Antibody Fv designs against a MarR family regulator

The target is a MarR family winged helix-turn-helix transcriptional regulator from Beijerinckiaceae.

Target sequence: MTRNKQEAVRGDAAPRQRPKQPLFVPPVTISNETFWVDGRDDWLRETLYLMVLCLNQLHTFREAFGRAMDLTSPQFAVLMGTAYTQGVEGVSIGTLATHVHLAPTHVTTEVGRLIRLGLLQKRPNNEDRRSVLVRLSPQGEKAIRAVVPLVRSVNDQLFDSVTRDELQSILQFFRRFATNSEIALTRINSTKRPAKRRSAKTPD

Starting Fv, with heavy (HC) and light (LC) chains each numbered sequentially: VH: EVQLVQSGAEVKKPGASVKVSCKASGYTSTVYWIYWVRQAPGQGLEWIGEILPLNGKTNFNEKFKSRATLTVDTSTSTAYLELSSLRSEDTAVYYCARLTPIFYWGQGTLVTVSS VL: DIQMTQSPSSLSASVGDRVTITCKASQNIDDNLAWFQQKPGKAPKGLIRSASNLLSGVPSRFSGSGSGTDFTLTISSLQPEDFATYYCQQLLTDPTTFGQGTKVEIK

Here is the predicted structure of the unmutated complex.
């Protein structure tokens, strides 16, 4: 990849005696040598930077879908999560929170806002009177049916030429990465300060 | 804040057509249906139909389906109701409304059909 | 179509009175019921969604109850500005249908 652009016209030039500046060779950032090429982990580093780029882009799409519905990004996520988990009876806050990967208290807040907006409704939980089920209102169902073609058109472009095997591998990678991230964050928490946290290492 | 602003009052003769506009301002999503409802003098509210701004899909009360046309110009955020073959019983205030996320109603447009 | 029937058609009450208006649906609509207030010459204004959820900016003297086919709007202490016609609306299915209205007059 690195090319010396000066070698094409060296036939009659006086020799350049000044050596190139010393090259800084960064230390590897992972111990697993199967990720190294010639003692460097460049493609792991590239992968991490691409992951950050793609996560930012996904966040941007969620914000755009939210704006299409006059909703914030978390409201959109909770509304869509409800639509795909509610079943016949509705979905509990706990189950919904697990599905959308938000804290239960955060989901409770967004559900309350979506109910006031007329997009969600509470239902009694006949199986557990201590909890409440949540489902789309009829107007929420109409809104979901209206936005899904937009979501589909964006996803069709995002996953163009992506194979089923690639998507399954990516799914398994993210499941493992999410679990490993929880463990890794525990090890960092004793040093948690407002400074110097690298966004490339934190998925959120 | 969302506002729905309708065109002014109209006087029409039987057999004519009328076109009422409804312009949205503020945050205006294209995924929420715009409803059209009318209210004859001294009477209750009657649903005419609805249109989805995103793709122009419509649903109509069967009573109006043959005479009503609903359209949207997304570039101006304006919905239109056109009602043809007017009769004296079409005299009413015509409203546009958005029922979600919260209720927004236009101020209404009086259409008077008289000889 | 789902028919919505309100009672009474009109009532007269004094400031401070508790007022109750009922709405019956011709079939089960769960809690998919809204209440509106309409003053003369004005567009309807939403009061309650999902049978009992008070909308933002609506005074707390308004409340709604019911599920299935029988619904009630209650004004706990009638104020002069509550003189209006009140409508219920089912939001379960198209065509969305309205009750015929209840006119509240202040004595």
């Amino acid at each position: 990849m690195t090319r010396n652009k000066q070698e094409a016209v060296r036939g009659d030039a006086a020799p350049r005696q000044r050596p190139k500046q010393p090259l800084f060779v960064p230390p590897v950032t992972i111990s697993n040598e199967t990720f190294w090429v010639d003692g460097r982990d460049d493609w792991l580093r590239e992968t991490l930077y691409l992951m950050v780029l793609c996560l930012n882009q996904l966040h941007t799409f969620r914000e755009a879908f939210g704006r299409a519905m006059d909703l914030t990004s978390p409201q959109f996520a909770v509304l869509m999560g409800t639509a795909y988990t509610q079943g016949v009876e509705g979905v509990s806050i706990g189950t919904l929170a697990t599905h959308v990967h938000l804290a239960p208290t955060h989901v409770t807040t967004e559900v309350g806002r979506l109910i006031r907006l007329g997009l969600l409704q509470k239902r009694p939980n006949n199986e557990d009177r201590r909890s409440v089920l949540v489902r789309l209102s009829p107007q929420g169902e109409k809104a979901i049916r209206a936005v899904v073609p937009l979501v589909r058109s964006v996803n069709d472009q995002l996953f163009d030429s992506v194979t089923r095997d690639e998507l399954q591998s990516i799914l398994q990678f993210f499941r493992r990465f999410a679990t490993n991230s929880e463990i890794a964050l525990t090890r960092i928490n004793s040093t948690k300060r407002p400074a110097k946290r690298r966004s490339a290492k934190t998925p959120d | 804040e969302v506002q729905l602003v309708q065109s002014g009052a109209e006087v029409k003769k039987p057999g004519a057509s009328v076109k009422v506009s409804c312009k949205a301002s503020g945050y205006t999503s294209t995924v929420y249906w715009i409803y059209w409802v009318r209210q004859a003098p001294g009477q209750g509210l009657e649903w005419i139909g609805e249109i989805l701004p995103l793709n122009g899909k419509t649903n109509f009360n069967e009573k109006f389906k043959s005479r009503a046309t609903l359209t949207v110009d997304t570039s101006t955020s304006t919905a239109y109701l056109e009602l043809s073959s007017l009769r004296s019983e079409d005299t009413a205030v015509y409203y546009c409304a958005r029922l979600t996320p919260i209720f927004y109603w236009g101020q209404g447009t009086l259409v008077t059909v008289s000889s | 179509d789902i028919q919505m029937t309100q009672s009474p058609s009109s009532l007269s009450a004094s400031v401070g009175d508790r007022v109750t208006i009922t709405c019956k649906a011709s079939q089960n609509i769960d809690d998919n019921l809204a209440w509106f207030q309409q003053k003369p010459g004005k567009a309807p204004k939403g009061l309650i969604r999902s049978a009992s959820n008070l909308l933002s900016g609506v005074p707390s003297r308004f409340s709604g109850s019911g599920s299935g086919t029988d619904f009630t709007l209650t004004i706990s202490s009638l104020q002069p500005e509550d003189f209006a016609t009140y409508y219920c609306q089912q939001l379960l299915t198209d065509p969305t249908t309205f009750g015929q209205g209840t006119k509240v007059e202040i004595k």

Every structure and every verdict on binding here comes from prediction, not measurement.

Step 1 applies HC p.Val31Met/p.Leu52Tyr/p.Ile102Tyr and LC p.Leu91Val to the starting design. HC Val31 rests against target Met69, Ala146 and Val147, HC Leu52 against target Ala146, and HC Ile102 against target Leu117. LC Leu91 only grazes target Pro138 and Gln139. The combination is predicted to be severely damaging and is dropped. No reliable binding pose emerges, so the new contacts are unknown. Enlarging three side chains that already meet the target may crowd the interface, but no single substitution can be blamed.

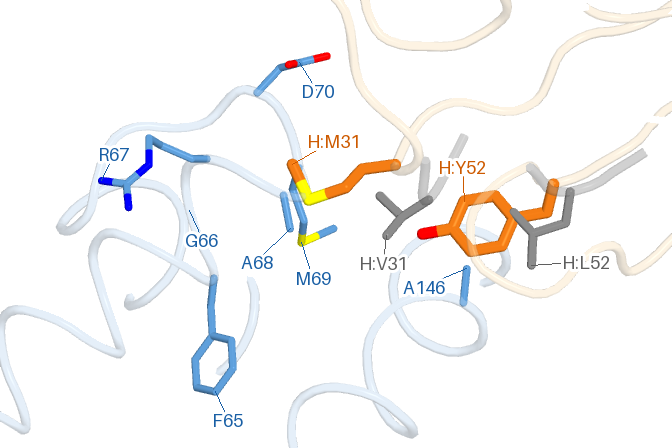
HC p.Val31Met/p.Leu52Tyr is overlaid on the starting pose near target Ala68, Met69, Asp70 and Ala146, with old side chains gray, new ones orange and target residues blue. Only one of the repeated predictions is pictured each time, with dashes for its possible hydrogen bonds; the discussion ignores those that don't recur across predictions.

Step 2 pairs HC p.Leu52Asp with LC p.Leu92Tyr. HC Leu52 covers target Ala146, while LC Leu92 just reaches target Pro138. This pair is also predicted to be severely damaging, and the starting design remains the current lead. The Fv cannot be placed with confidence. A carboxylate is costly to bury against an alanine methyl group, which is a plausible cause, although the tyrosine may contribute.

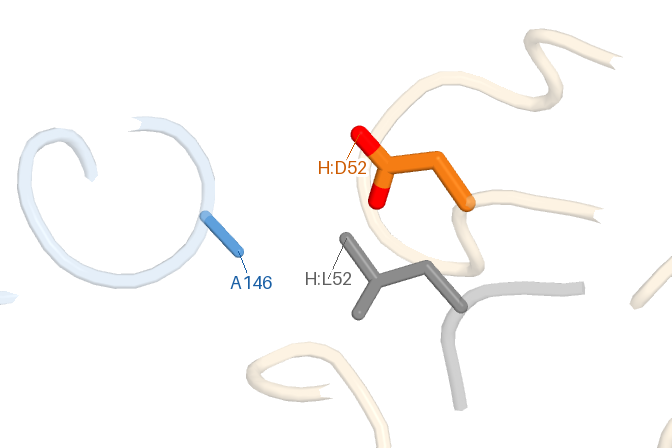
HC p.Leu52Asp is shown beside target Ala146.

Step 3 tries HC p.Tyr35Leu/p.Thr100Ile. HC Tyr35 hydrogen-bonds to target Gln139 and Lys142, and HC Thr100, in CDR-H3, lies against target Leu119 and Gln139. The pair is predicted to be tolerated, with no clear gain, and is not kept. HC Leu35 has no lasting contact, whereas HC Ile100 keeps the threonine's partners and adds target Gly118. Elsewhere, LC Arg49 gains a hydrogen bond to the backbone of target Leu117, and HC Ile102 leaves that residue. The gains and losses may roughly cancel.

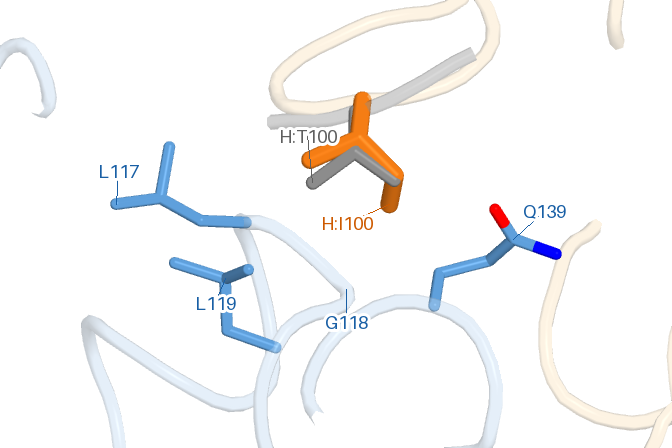
HC p.Thr100Ile is shown with target Leu117, Gly118, Leu119 and Gln139.

Step 4 combines HC p.Ser29Trp with LC p.Asp31Asn/p.Asn32Phe/p.Arg49Tyr. HC Ser29 hydrogen-bonds with target Ala68 and Asp70 and touches Met69 between them. LC Asp31 and Asn32 both hydrogen-bond to target Gln121; the first also forms a salt bridge with target Arg123, and the second meets target Pro138. LC Arg49, in the framework, sits against target Gly118. The predicted effect is severely damaging, and the set is discarded. There is no dependable pose to inspect, but putting aromatic rings at three polar positions probably costs hydrogen bonds and adds too much bulk.

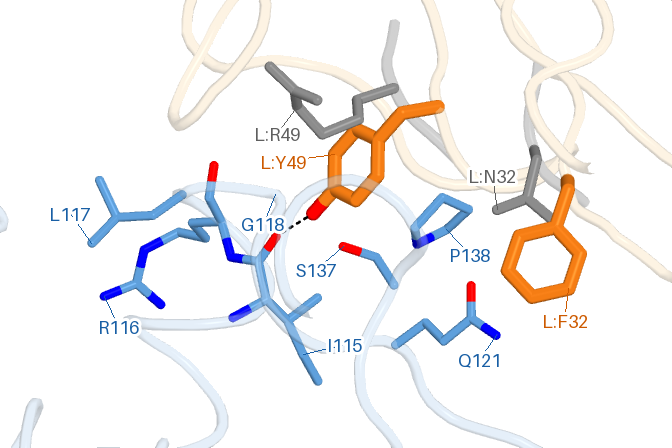
LC p.Asn32Phe/p.Arg49Tyr is shown near target Leu117, Gly118, Gln121 and Pro138.

Step 5 introduces HC p.Tyr27Arg/p.Thr30Tyr and LC p.Asn32Leu/p.Asp94Glu. HC Tyr27 and Thr30 brush target Asp70 and Ala68, respectively. LC Asn32 bonds to target Gln121, and LC Asp94 forms a salt bridge with target Lys142. Together the substitutions are predicted to be damaging, so the current lead stands. The pose is again uncertain. Leucine cannot replace an amide's hydrogen bond, and the longer glutamate may fit the salt bridge less well, but neither idea is tested alone.

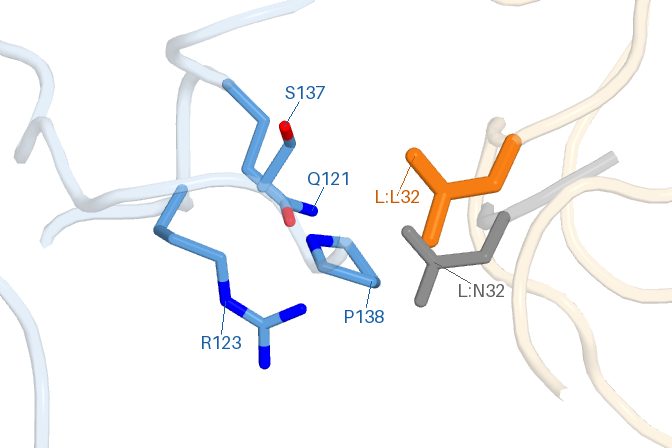
LC p.Asn32Leu is shown with target Gln121, Arg123, Ser137 and Pro138.

Step 6 makes HC p.Leu54Tyr/p.Thr100Ile and LC p.Asp31Asn/p.Leu91Thr. HC Leu54, in CDR-H2, hardly reaches target Ala146, and HC Thr100 meets target Leu119 and Gln139. LC Asp31 engages target Gln121 and Arg123, while LC Leu91 skims target Pro138 and Gln139. The set is predicted to be advantageous, and all four substitutions enter the current lead.

HC Tyr54 now lies on target Pro149, a favorable kind of ring-to-ring contact, and HC Ile100 again adds target Gly118. The backbone of LC Thr91 hydrogen-bonds to target Gln139, which loses its bond to HC Tyr35. LC Asn31 keeps the bond to target Gln121 without the salt bridge, and HC Ile102 leaves target Leu117. Broader nonpolar contact may outweigh these losses, though the credit belongs to the group.

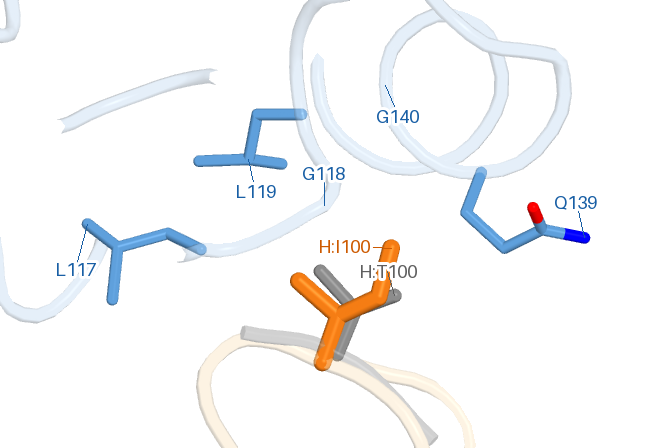
HC p.Thr100Ile is shown among target Leu117, Gly118, Leu119, Gln139 and Gly140.

Step 7 tests LC p.Asn31Gly alone, removing a CDR-L1 side chain that hydrogen-bonds to target Gln121. The substitution is predicted to be tolerated, with little change either way, and the current lead keeps asparagine. Glycine makes no steady contact, so this bond appears dispensable, perhaps because LC Asn32 can serve the same glutamine.

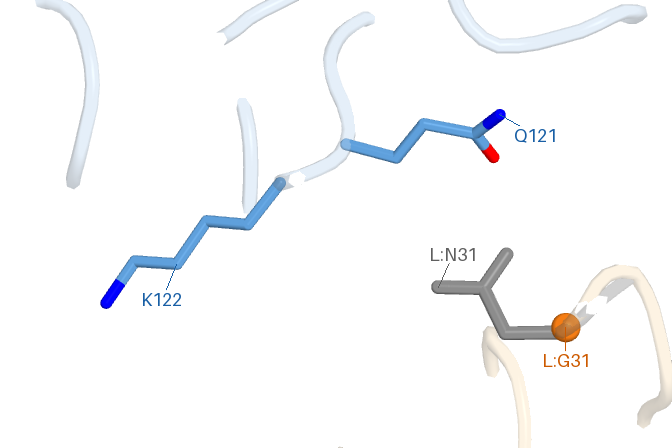
LC p.Asn31Gly is shown near target Gln121 and Lys122.

Step 8 tests HC p.Pro53Met, at a CDR-H2 position with no persistent target contact. It is predicted to be advantageous and is carried forward. Methionine makes no such contact either, but the contacts around CDR-H1 shift. HC Thr30 and Val31 gain main-chain hydrogen bonds with target Ala68, and HC Ser29 trades its bond to that residue for one to target Asp70. Target Met69 loses its packing with HC Val31 and its bond to HC Tyr32. Direct contacts do not explain the gain; removing proline's backbone constraint may let neighboring loops settle differently.

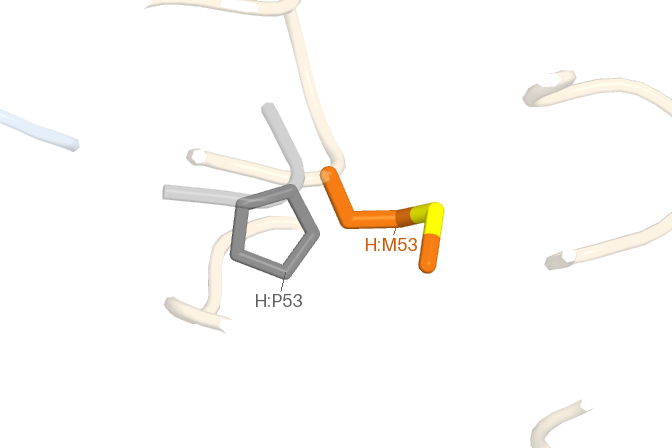
HC p.Pro53Met is shown with no target residue close enough to draw.

Step 9 tries HC p.Thr30Asn/p.Trp33Tyr in CDR-H1. HC Thr30 has its main-chain bond to target Ala68, and HC Trp33 lies along target Lys142. Predicted to be tolerated but no better, the pair is set aside. HC Asn30 loses steady contact, while HC Tyr33 touches target Lys142 and Ala146. HC Ser29 switches back to target Ala68, HC Val31 gives up its main-chain bond and reaches target Leu150, and HC Pro101 leaves target Leu117. In this pairing, a smaller aromatic ring seems able to cover the lysine.

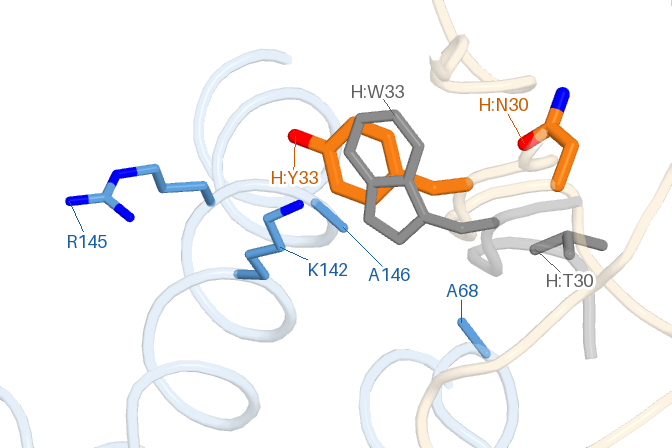
HC p.Thr30Asn/p.Trp33Tyr is shown with target Ala68, Lys142, Arg145 and Ala146.

Step 10 applies HC p.Thr30Phe/p.Val31Phe/p.Tyr54Ile/p.Leu99Asn. HC Thr30 and Val31 bond to the backbone of target Ala68, and the valine also nestles among target Ala68, Ala146 and Val147. HC Tyr54 covers target Pro149 and Leu150, and HC Leu99 grazes target Gln139. The set is predicted to be severely damaging and is not kept. No trustworthy pose results. As in step 1, HC position 31 is enlarged, which suggests limited room there, though other substitutions accompany it both times.

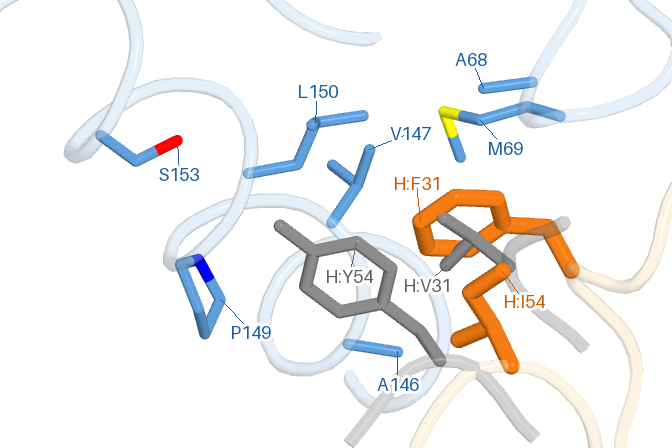
HC p.Val31Phe/p.Tyr54Ile is shown near target Ala68, Met69, Ala146, Val147, Pro149 and Leu150.

Step 11 makes HC p.Thr30Asn/p.Pro101Ile. HC Thr30 bonds through its backbone to target Ala68, and HC Pro101, in CDR-H3, rests on target Leu117. The pair is predicted to be advantageous, and both join the current lead. HC Ile101 now meets target Leu119, HC Asn30 has no stable contact, and HC Trp33 gains a hydrogen bond to the backbone of target Lys142. HC Ser29 and Val31 shift much as in step 9, with the valine also leaving target Ala146. Because the asparagine brings no net gain in that step, isoleucine against leucine is the likelier source of the benefit, but it is not isolated.

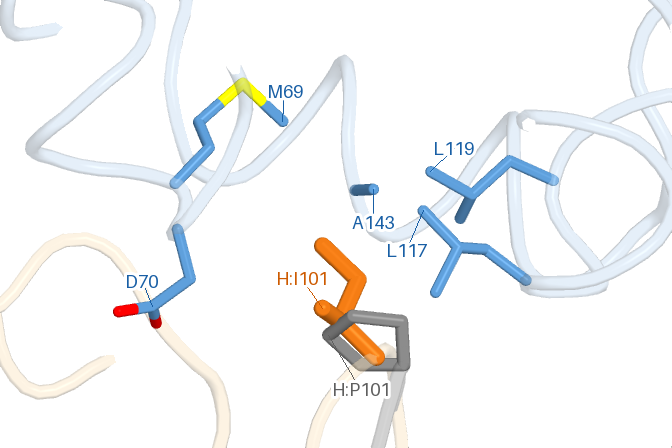
HC p.Pro101Ile is shown with target Met69, Asp70, Leu117, Leu119 and Ala143.

Step 12 combines HC p.Trp33Phe/p.Ile100Thr/p.Ile102Glu with LC p.Thr91Leu, restoring two starting residues. In the current lead, HC Trp33 covers and bonds to target Lys142, HC Ile100 contacts target Gln139 and Lys142, HC Ile102 touches target Asp70, and LC Thr91 meets target Gln139. The combination is predicted to be damaging and is dropped. HC Phe33 touches target Ala146 instead, HC Thr100 makes only glancing contact, and HC Glu102 has no steady partner. LC Leu91 still meets target Gln139, but HC Tyr35 loses its bond to target Lys142. A looser hold on that lysine, and a negative charge near target Asp70, are plausible causes.

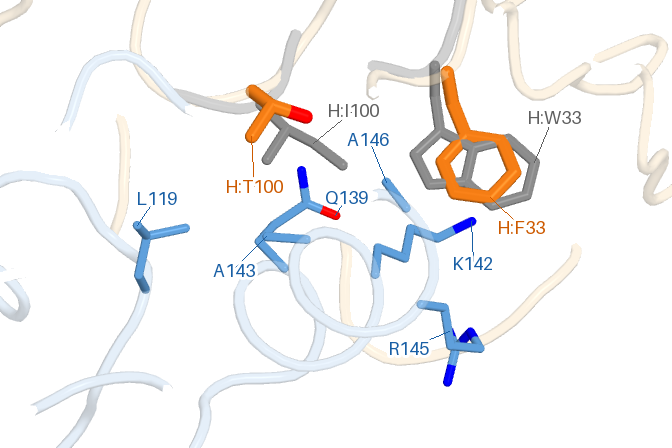
HC p.Trp33Phe/p.Ile100Thr is shown near target Leu119, Gln139, Lys142 and Ala146.

Step 13 tries LC p.Arg49Asp/p.Asn53Phe. LC Arg49 lies against target Leu117 and hydrogen-bonds to its backbone. LC Asn53, in CDR-L2, bonds to the backbone of target Ile115 and Arg116 and touches the latter. The predicted effect is severely damaging, leaving the current lead unchanged. The variant has no reliable pose. This helix end on the target probably presents carbonyl oxygens, and neither new side chain can donate a hydrogen bond to them.

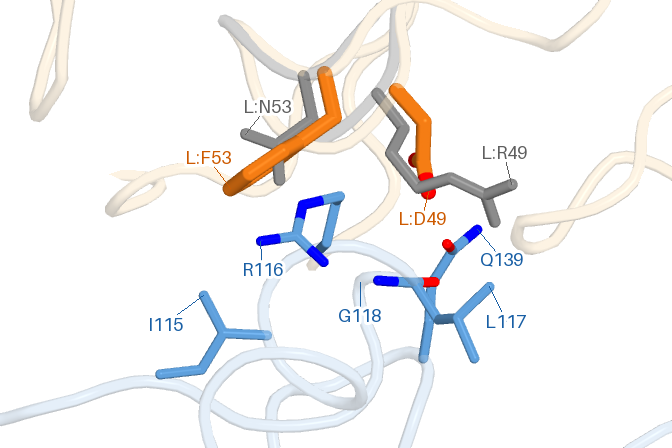
LC p.Arg49Asp/p.Asn53Phe is overlaid on the earlier pose beside target Ile115, Arg116, Leu117 and Gly118.

Step 14 tests LC p.Thr91Tyr, where the CDR-L3 threonine sits against target Gln139. This substitution is predicted to be damaging, and threonine stays. Tyrosine contacts the same glutamine, so the contacts alone do not explain the loss. The large ring may simply fit this site less well.

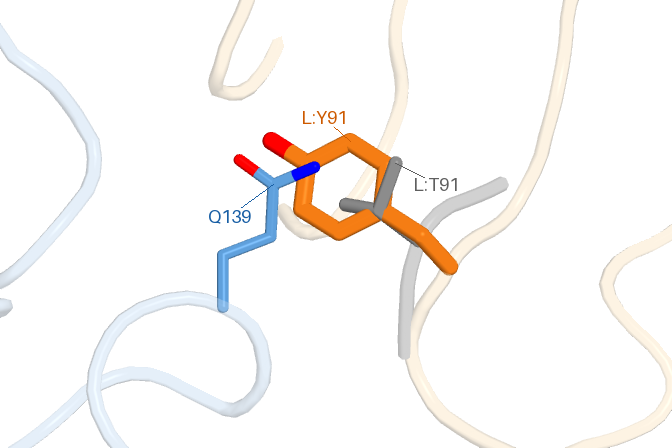
LC p.Thr91Tyr is shown beside target Gln139.

The best design overall is the one from step 11, carrying HC p.Thr30Asn/p.Pro53Met/p.Leu54Tyr/p.Thr100Ile/p.Pro101Ile and LC p.Asp31Asn/p.Leu91Thr. Together these are predicted to be strongly advantageous over the start, and the interface is modelled with confidence.

Final sequence: VH: EVQLVQSGAEVKKPGASVKVSCKASGYTSNVYWIYWVRQAPGQGLEWIGEILMYNGKTNFNEKFKSRATLTVDTSTSTAYLELSSLRSEDTAVYYCARLIIIFYWGQGTLVTVSS VL: DIQMTQSPSSLSASVGDRVTITCKASQNIDNNLAWFQQKPGKAPKGLIRSASNLLSGVPSRFSGSGSGTDFTLTISSLQPEDFATYYCQQTLTDPTTFGQGTKVEIK

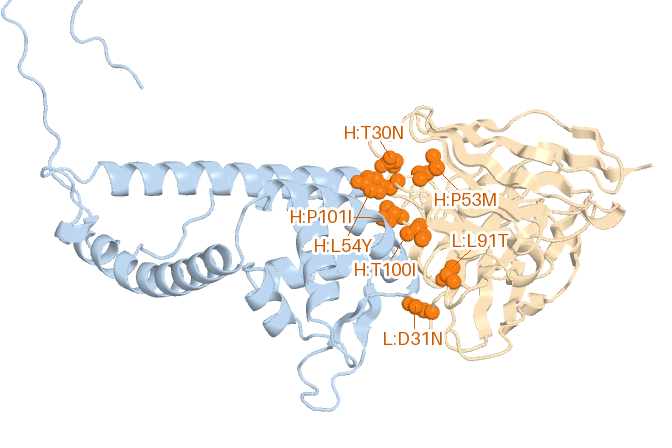
The final complex is shown with the target pale blue, the binder pale orange and the side chains that differ from the start as orange spheres.

For this target, the predictions favor nonpolar packing around a preserved set of polar contacts. Target Lys142 is held by acidic HC Glu50 and LC Asp94 and by the hydrogen-bonding aromatics HC Trp33 and Tyr35, while target Asp70 pairs with basic HC Arg98. HC Glu50 and Arg98 are never varied, so their value rests on the modelled contacts alone. Hydrogen-bonding side chains appear to suit LC 49 and 53, facing the target backbone from Ile115 to Leu117, as well as LC 32 at target Gln121 and HC 29 at target Ala68.

The favored packing uses isoleucines at HC 100 and 101 over target Leu119, Gln139 and Lys142, tyrosine at HC 54 over target Pro149 and Leu150, and modest aliphatic side chains at HC 31 and 52. Single substitutions favor methionine over proline at HC 53 and threonine over tyrosine at LC 91, and suggest that LC 31 can spare its side chain. With less certainty, since these changes come in groups, the predictions argue against extra bulk at HC 31, acids at HC 52, HC 102 or LC 49, and hydrophobic replacements for the polar residues at HC 29, LC 32 and LC 53.